# Mutating a nanobody against a DUF6894 family protein

The starting design is a nanobody (VHH) that meets its target, a DUF6894 family protein from Phyllobacteriaceae, with all three CDR loops and a little framework. The structures and binding effects here are model predictions, so experiments might show something different.

Target sequence, possibly one domain of the protein: MPRYFFHIDNGSQAPDPEGTEMSGVDEARAEAISLAGAVLRELDGAFWHQGSPWTMHVTDERNRLLFSLHFGAEVPTGEVTYRPRGGKDD

Starting nanobody: QVQLQESGGGLEQPGGSLRLSCATSGVTSNILALGWYRQAPGKQRELVATFTGDDNPYYADFVEGRFTISRDNAKNTVYLQMNGLRPEDTAVYYCHALKLEPGEASVASYWGQGTQVTVSS

A model of the two together, with the target as the first chain:
């Protein structure tokens, strides 16, 4: 079975040296989403820390980058009114 | 493999200070967060302070600058210096690590046994 590696960088590197065997890239994508969700839940309020956005890089056993997930938060610097799709703002 | 053992809790007066220690092992790689939670009777466990990257600690709002998290890598120990203690800080304090589990594509939380902090009213 192919082997996939799930490397995380959230201001500190957490490489995946062992990897996990999976049936193919579709399963690796599903697992990446599941893992990202678990990490976000376990970070709790600490996710809002002003630091580097976190990133997951998923590779195959030849270290080829298959895809990346990026997750971060942005806080507006002034008052910004959210308008649904199609709205106009001055 | 990950082991966390807290110490330094006790009874203190309001305005007093305590320093909690957490002896760690197995926390040198794939650690996404390392820090402190607390749980008061009848309440849910809540985050107090944690490292989530290189020397960039997060503090919960209720800390209000009174607590400081630090680590000594030579001693494999994480500390929580607690100053200006209040009765509402009374809780069991837990050391916590969030680890990316190699070979399992998963993340796990590890907890110590807890140390009691009591601040008399």
């Amino acid at each position: 079975m192919p082997r996939y590696f799930f490397h995380i960088d959230n201001g500190s590197q957490a490489p995946d040296p062992e990897g996990t065997e999976m049936s193919g890239v579709d399963e690796a994508r599903a697992e990446a989403i599941s893992l990202a969700g678990a990490v976000l839940r376990e970070l709790d309020g600490a996710f809002w820390h002003q630091g580097s956005p976190w990133t997951m890089h998923v590779t195959d056993e030849r270290n080829r980058l298959l895809f990346s997930l990026h997750f971060g938060a942005e806080v507006p610097t002034g008052e910004v009114t959210y308008r649904p799709r199609g709205g106009k703002d001055d | 493999q990950v082991q966390l053992q807290e110490s330094g809790g006790g009874l203190e007066q309001p305005g007093g200070s305590l320093r909690l220690s957490c002896a760690t092992s197995g926390v040198t790689s794939n650690i996404l967060a390392l820090g402190w939670y607390r749980q008061a009777p009848g309440k849910q466990r809540e985050l107090v302070a944690t490292f989530t990257g290189d020397d960039n600690p997060y503090y919960a709002d209720f800390v209000e600058g009174r607590f400081t998290i630090s680590r000594d890598n030579a001693k494999n120990t994480v500390y929580l210096q607690m100053n200006g203690l209040r009765p509402e800080d009374t809780a069991v304090y837990y050391c916590h690590a969030l680890k990316l589990e190699p070979g399992e594509a998963s993340v796990a939380s590890y907890w110590g046994q807890g140390t009691q902090v009591t601040v008399s009213s």

Numbering is sequential along each chain, with no antibody scheme. In CDR3, L100 rests on target I8 and L35, A105 on target F6 and E31, V107 on target A38 and V39, and L98 on target E42, which also hydrogen-bonds to S109. L32 in CDR1 covers target I8 and V39, while Y58 in CDR2 and framework L47 lie against the target's D44–H49 stretch.

Each design mutates the incumbent, the best sequence up to that point.

## S109D

Is S109D a favourable change for binding the target? No, it is predicted to be very unfavourable. S109 in CDR3 hydrogen-bonds to target E42, whereas with aspartate the nanobody cannot be placed reliably. Replacing a hydroxyl with a negative charge beside a glutamate probably turns attraction into repulsion. The starting design stays.

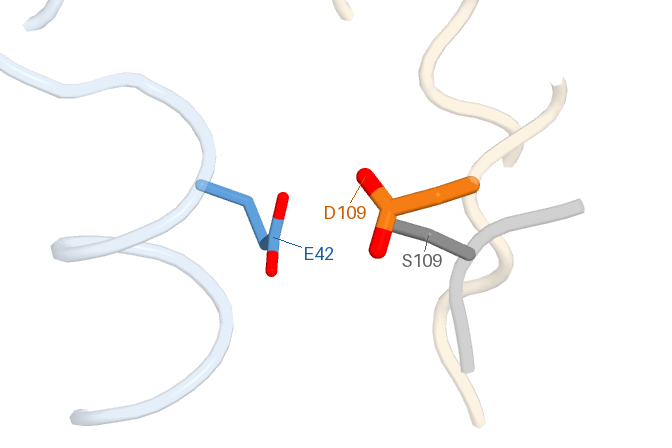
S109D near target E42, with the old side chain gray, the new one orange and target residues blue. Only one of the repeated predictions is pictured each time, with dashes for its possible hydrogen bonds; the text follows the consensus of the predictions, so the two can differ.

## A105G/S106T

Is A105G/S106T expected to keep, gain or lose binding? It is likely to gain, and becomes the incumbent. A105 gives up its packing against target F6 and E31, but the backbones of G103, E104 and G105 now all hydrogen-bond to E31. Losing the methyl may let CDR3 wrap around this carboxylate, although neither mutation is tested alone. T106 grazes target L35, as serine did, and also A38.

Elsewhere, S29 gains contact with target P17, while N30, L32 and P102 lose links to target P15, N10 and E18, respectively.

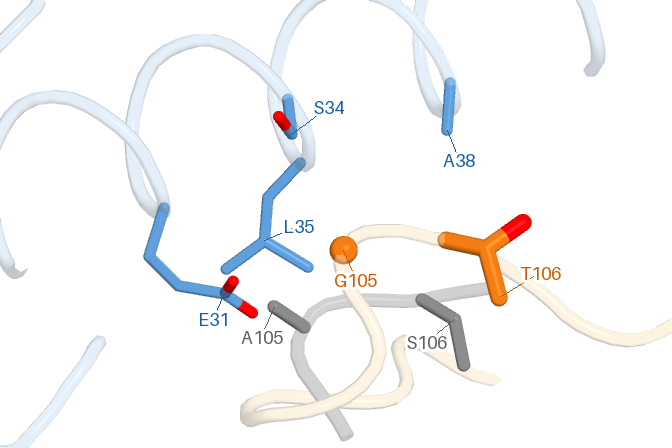
A105G/S106T with target E31, S34, L35 and A38, the old binder laid onto the new pose.

## P57I/L100V

How would a binder carrying P57I/L100V fare against the incumbent? Likely far worse, so it is dropped. V100 still meets target I8 and L35, though a shorter side chain may fill that hydrophobic patch less well. In CDR2, I57 loses proline's faint contact with target H49, and G53 loses its backbone hydrogen bond to target S12, while D54 comes to rest on S12. Either mutation could be responsible.

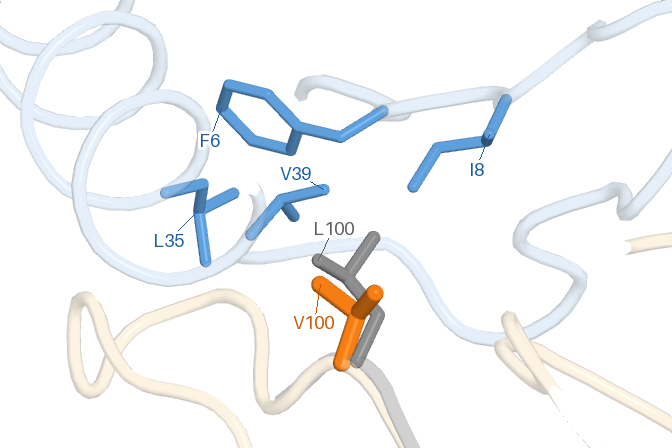
L100V with target F6, I8, L35 and V39.

## P57W/T106K

What would you expect from P57W/T106K? Weaker binding is predicted, and the incumbent holds. Like the residues they replace, W57 only brushes target H49, and K106 only brushes target L35 and A38, so the added bulk finds no new partner. The G53 backbone bond to target S12 goes again, which may reflect a shift in CDR2.

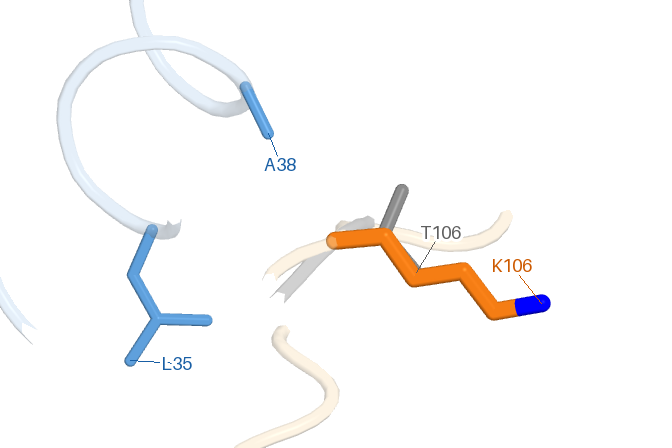
T106K with target L35 and A38.

## D54V/G105H

Is binding lost with D54V/G105H? Yes, predicted binding declines sharply, and the pair is discarded. H105 hydrogen-bonds to target E31 in place of glycine's backbone, but E104 loses its own bond there, perhaps because the ring crowds the turn. In CDR2, D54's contact with target G11 gives way to a marginal one between V54 and target S12, and G53 loses its bond to S12.

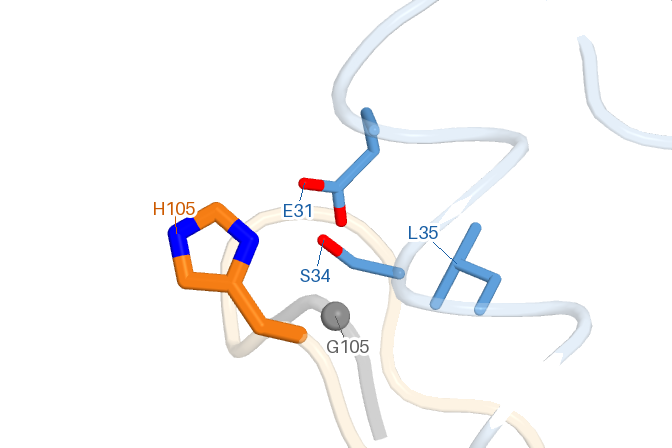
G105H with target E31, S34 and L35.

## A33M

Is A33M a favourable change? Yes, it is predicted to be, and it joins the incumbent. A33 in CDR1 has no consistent target contact, whereas methionine reaches target L43. Framework L47 also settles against target D44. The long, flexible, nonpolar side chain plausibly fills space that alanine leaves empty, and here the gain belongs to a single mutation.

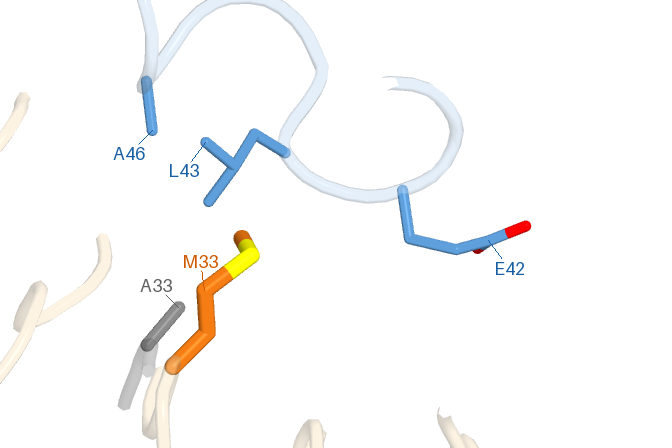
A33M with target E42, L43 and A46.

## P102N/V107W

Should P102N/V107W keep, gain or lose binding? It is likely to lose a great deal and is not kept. P102 skims target F6, D16, T20, E31 and L35, while V107 sits against helix residues A38, V39 and E42 of the target. The mutant has no dependable placement. Tryptophan may be too large for valine's spot, or CDR3 may need proline's stiffness.

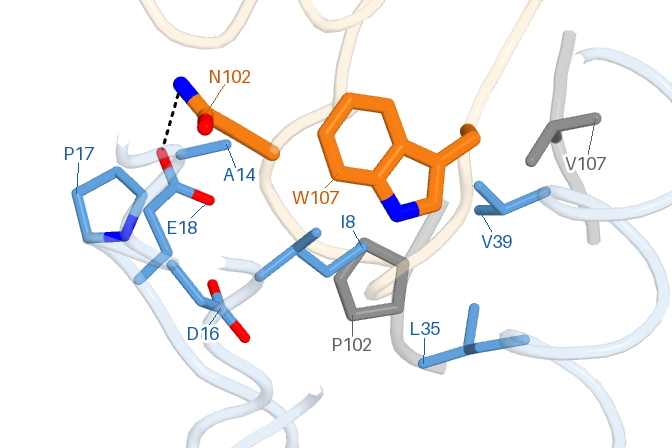
P102N/V107W with target I8, A14, D16, P17, E18, L35 and V39.

## I31L/G103P

Were the binder to carry I31L/G103P, how would it fare? Likely far worse than the incumbent, which stays. I31 in CDR1 only grazes target A14, but G103 bonds to target E31 through its backbone. No convincing complex emerges for the mutant. Proline lacks an amide hydrogen and restricts the backbone, making it the likelier cause, though I31L cannot be excluded.

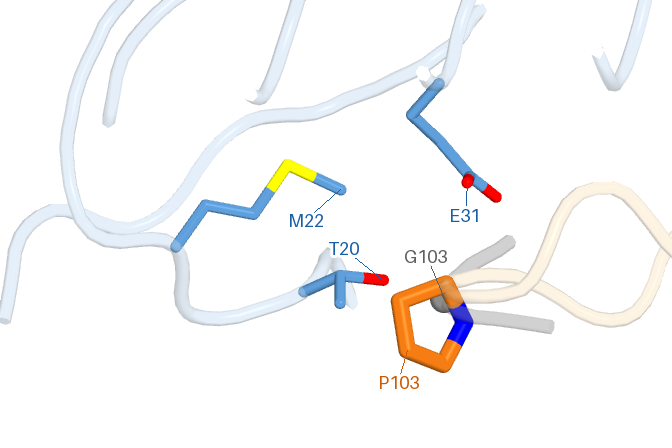
G103P with target T20, M22 and E31.

## T50I/G105Y

What should follow from T50I/G105Y? Expect much weaker binding, so neither mutation is retained. T50 in CDR2 lightly touches target A46, and G105 bonds to target E31, but the mutant's position is too uncertain to read contacts. As with histidine, a ring at 105 may not fit the turn, although both rings come with a second mutation.

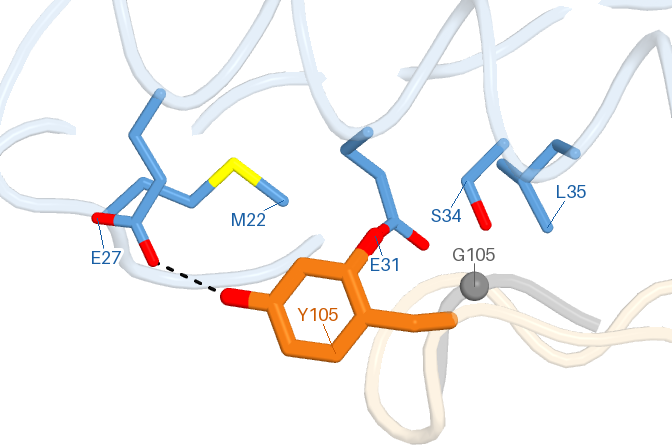
G105Y with target M22, E27, E31, S34 and L35.

## T52R/T106G

Is binding lost with T52R/T106G? Yes, it is predicted to decline, and the incumbent stands. T52 in CDR2 only skirts target N10, S12, A46 and Q50, whereas R52 lies against A46 and hydrogen-bonds to its backbone and to Q50. D55 and N56 gain bonds to target S12 and N10, and P102 meets target F6. G106, like threonine, stays marginal at target L35 and A38. These richer contacts do not explain the decline.

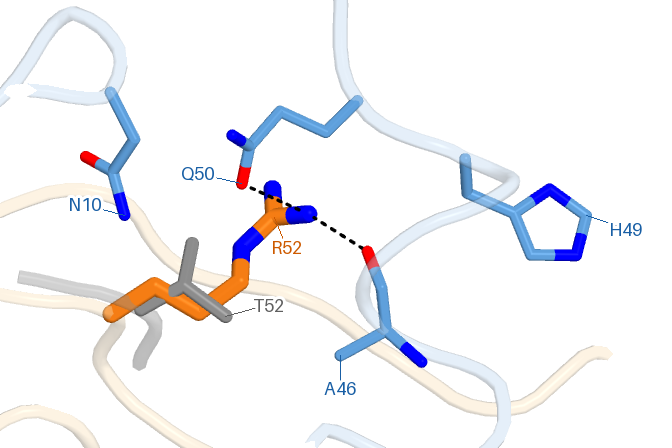
T52R with target N10, A46, H49 and Q50.

## L98K/E101T

Would L98K/E101T favour binding? No, it is predicted to be strongly unfavourable and is set aside. K98 keeps leucine's contact with target E42 and adds a salt bridge, while T101 remains as peripheral to target E31 and L35 as glutamate was. L47 loses contact with target D44. The salt bridge may not repay the cost of partly burying a charge where leucine sat.

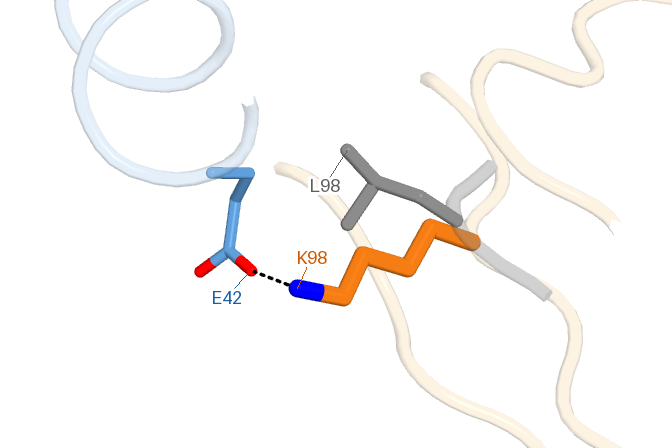
L98K with target E42.

## L98K/P102R

Is L98K/P102R expected to keep, gain or lose binding? It is likely to lose heavily, leaving the incumbent in place. With both the leucine against target E42 and the proline near target F6 replaced, no trustworthy arrangement is found. Each position has now appeared in two much poorer designs, suggesting a preference for the original nonpolar residues, though neither is changed alone.

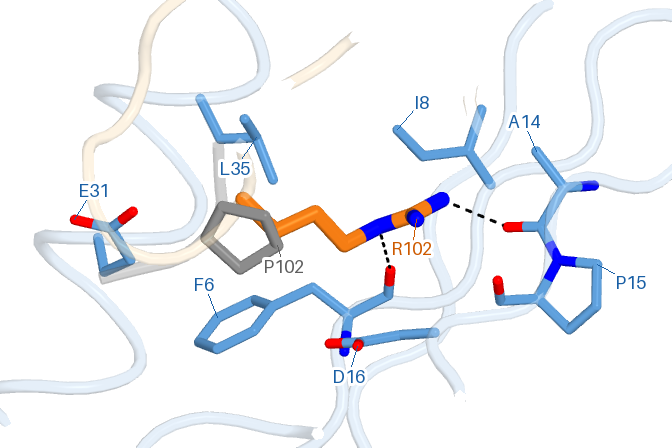
P102R with target F6, I8, A14, P15, D16, E31 and L35.

## P57T/E104K

How would P57T/E104K compare with the incumbent? Likely better, and it takes over. K104 keeps the backbone bond to target E31, and exchanging a negative charge for a positive one probably suits this acidic neighbour, although no salt bridge appears. T57 brushes target H49, where proline has no steady contact in the outgoing incumbent. N30 gains a backbone bond to target P15, M33 reaches target A46, and L47 meets target G45. The credit cannot be divided between the mutations.

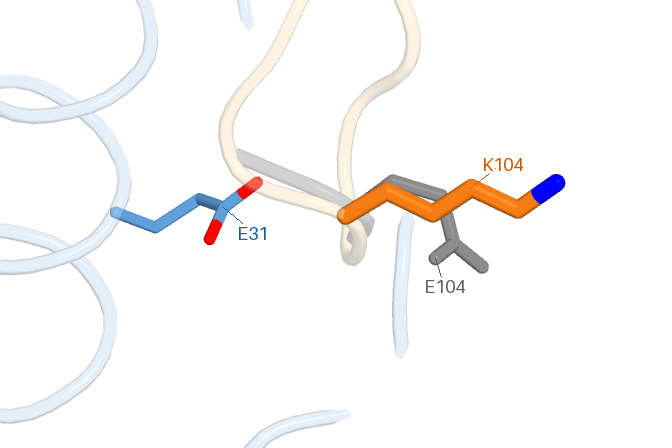
E104K with target E31.

## D54G/S109D

What would you expect from D54G/S109D? Much weaker binding is likely, and both are dropped. D54 makes backbone bonds to target S12 and Q13 and rests against Q13, whereas glycine only grazes S12. D109 puts a negative charge close to target E42, which serine touches lightly, echoing the poor prediction for S109D alone. N30, M33 and framework Y37 also lose links to target P15, A46 and D44, respectively.

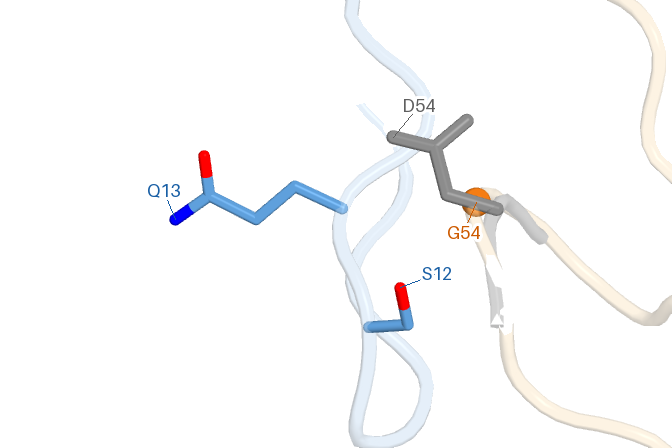
D54G with target S12 and Q13.

## T52W/E101L

Is binding lost with T52W/E101L? No, it is predicted to be roughly preserved, which leaves the incumbent unchanged. T52 now hydrogen-bonds to target N10 and S12 and touches target W54. Tryptophan spreads across target N10, V39, L43, G51 and W54, with a backbone bond to N10. However, M33 loses target L43 and A46, and N30 loses target P15, so gains and losses may cancel. L101 stays at the fringe of target E31 and L35.

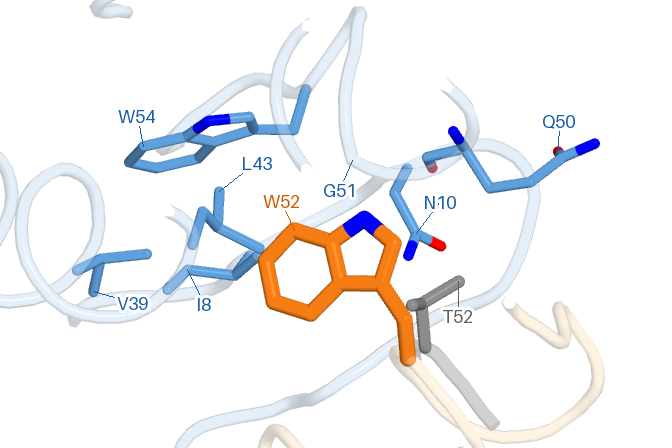
T52W with target I8, N10, V39, L43, Q50, G51 and W54.

## T52I/K104E

Is T52I/K104E a favourable change? No, it is predicted to be highly unfavourable and is not adopted. I52 keeps contact with target W54 but loses threonine's bonds to target N10 and S12, without gaining tryptophan's broad coverage. E104 retains the backbone bond to target E31 but restores a like charge nearby. M33, Y37 and L47 also lose contacts along the target's D44–A46 stretch. Both mutations may contribute.

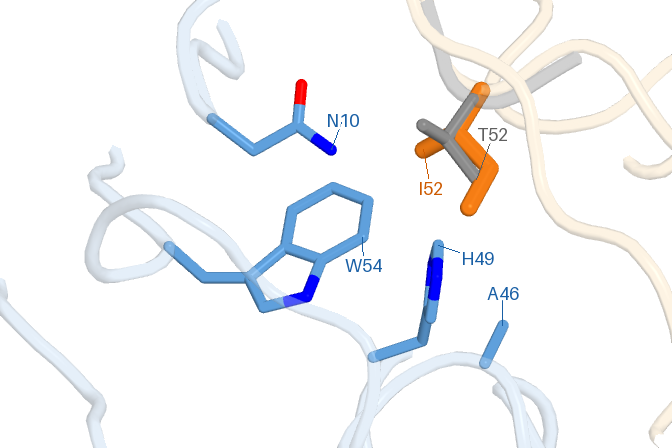
T52I with target N10, A46, H49 and W54.

## Y58M

Should Y58M keep, gain or lose binding? It is likely to lose substantially, so tyrosine stays. Y58 in CDR2 covers target G45, A46, W48 and H49, while methionine reaches only A46 and H49. Y37 loses its bond to target D44, and L47 loses target D44 and G45. The broad ring seems to seat this whole edge of the interface.

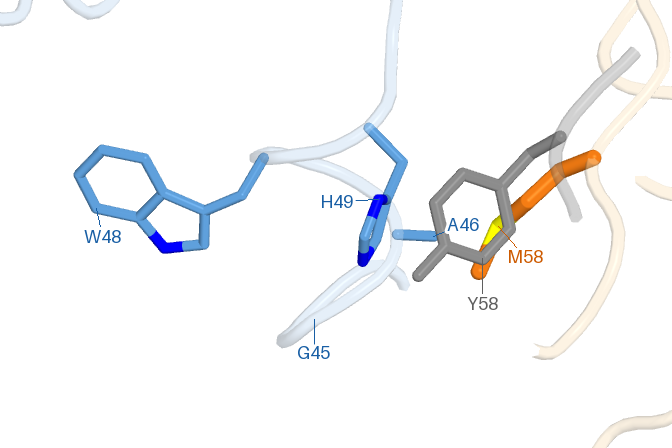
Y58M with target G45, A46, W48 and H49.

## D54N/D55S

Were the binder to carry D54N/D55S, how would it fare? Likely on par with the incumbent, which is retained. N54 loses the bond to target S12 but keeps the packing and backbone pairing with target Q13, adding another bond to its backbone. S55, like aspartate, only grazes S12, and M33 loses target A46. Shape and polarity at 54 appear to matter more than charge.

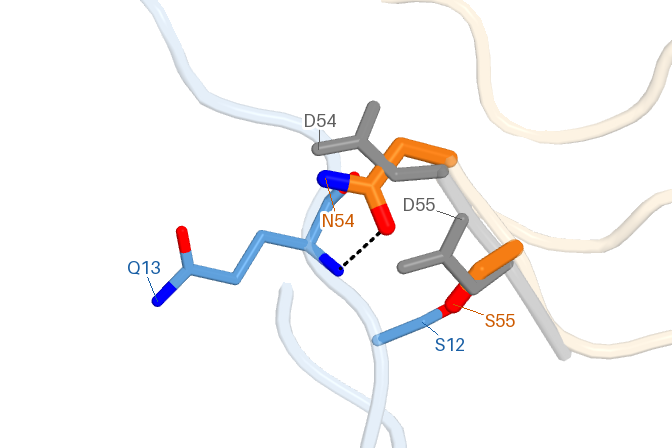
D54N/D55S with target S12 and Q13.

## The resulting nanobody

The best design overall carries A33M/P57T/E104K/A105G/S106T. It is predicted to bind far better than the start, with a confidently modelled interface.

Final sequence: QVQLQESGGGLEQPGGSLRLSCATSGVTSNILMLGWYRQAPGKQRELVATFTGDDNTYYADFVEGRFTISRDNAKNTVYLQMNGLRPEDTAVYYCHALKLEPGKGTVASYWGQGTQVTVSS

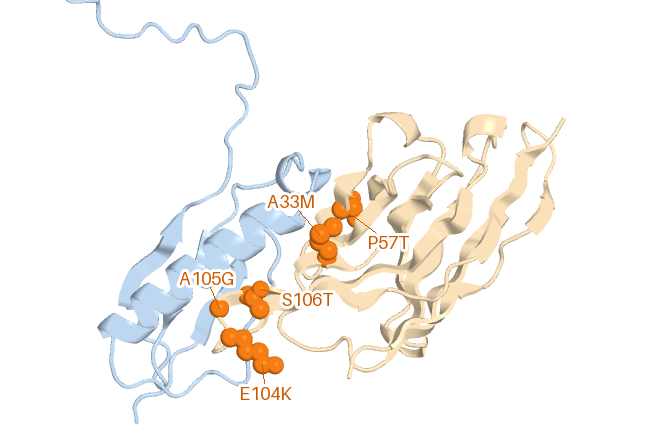
The whole final complex, with the target pale blue, the binder pale orange and side chains that differ from the start as orange spheres.

## What this target wants from a binder

The predictions favor nonpolar side chains over the target's helix and adjoining strand: L32 and L100 against target I8, L35 and V39, a compact V107 against target A38, and a long M33 reaching target L43. They also favor a CDR3 turn whose backbone binds target E31, with glycines at 103 and 105 and lysine rather than glutamate at 104.

In CDR2, they favor an aromatic Y58 over target G45–H49, and aspartate or asparagine at 54 beside target Q13. Position 52 accommodates a hydrogen-bonding threonine or, apparently, a broad tryptophan.

The clearest things to avoid are an acid at 109 beside target E42 and the loss of the ring at 58. Paired mutations also argue, less directly, against proline at 103, bulk at 105 or 107, lysine at 98, and replacing P102. Extra hydrogen bonds or a salt bridge do not by themselves ensure better predicted binding.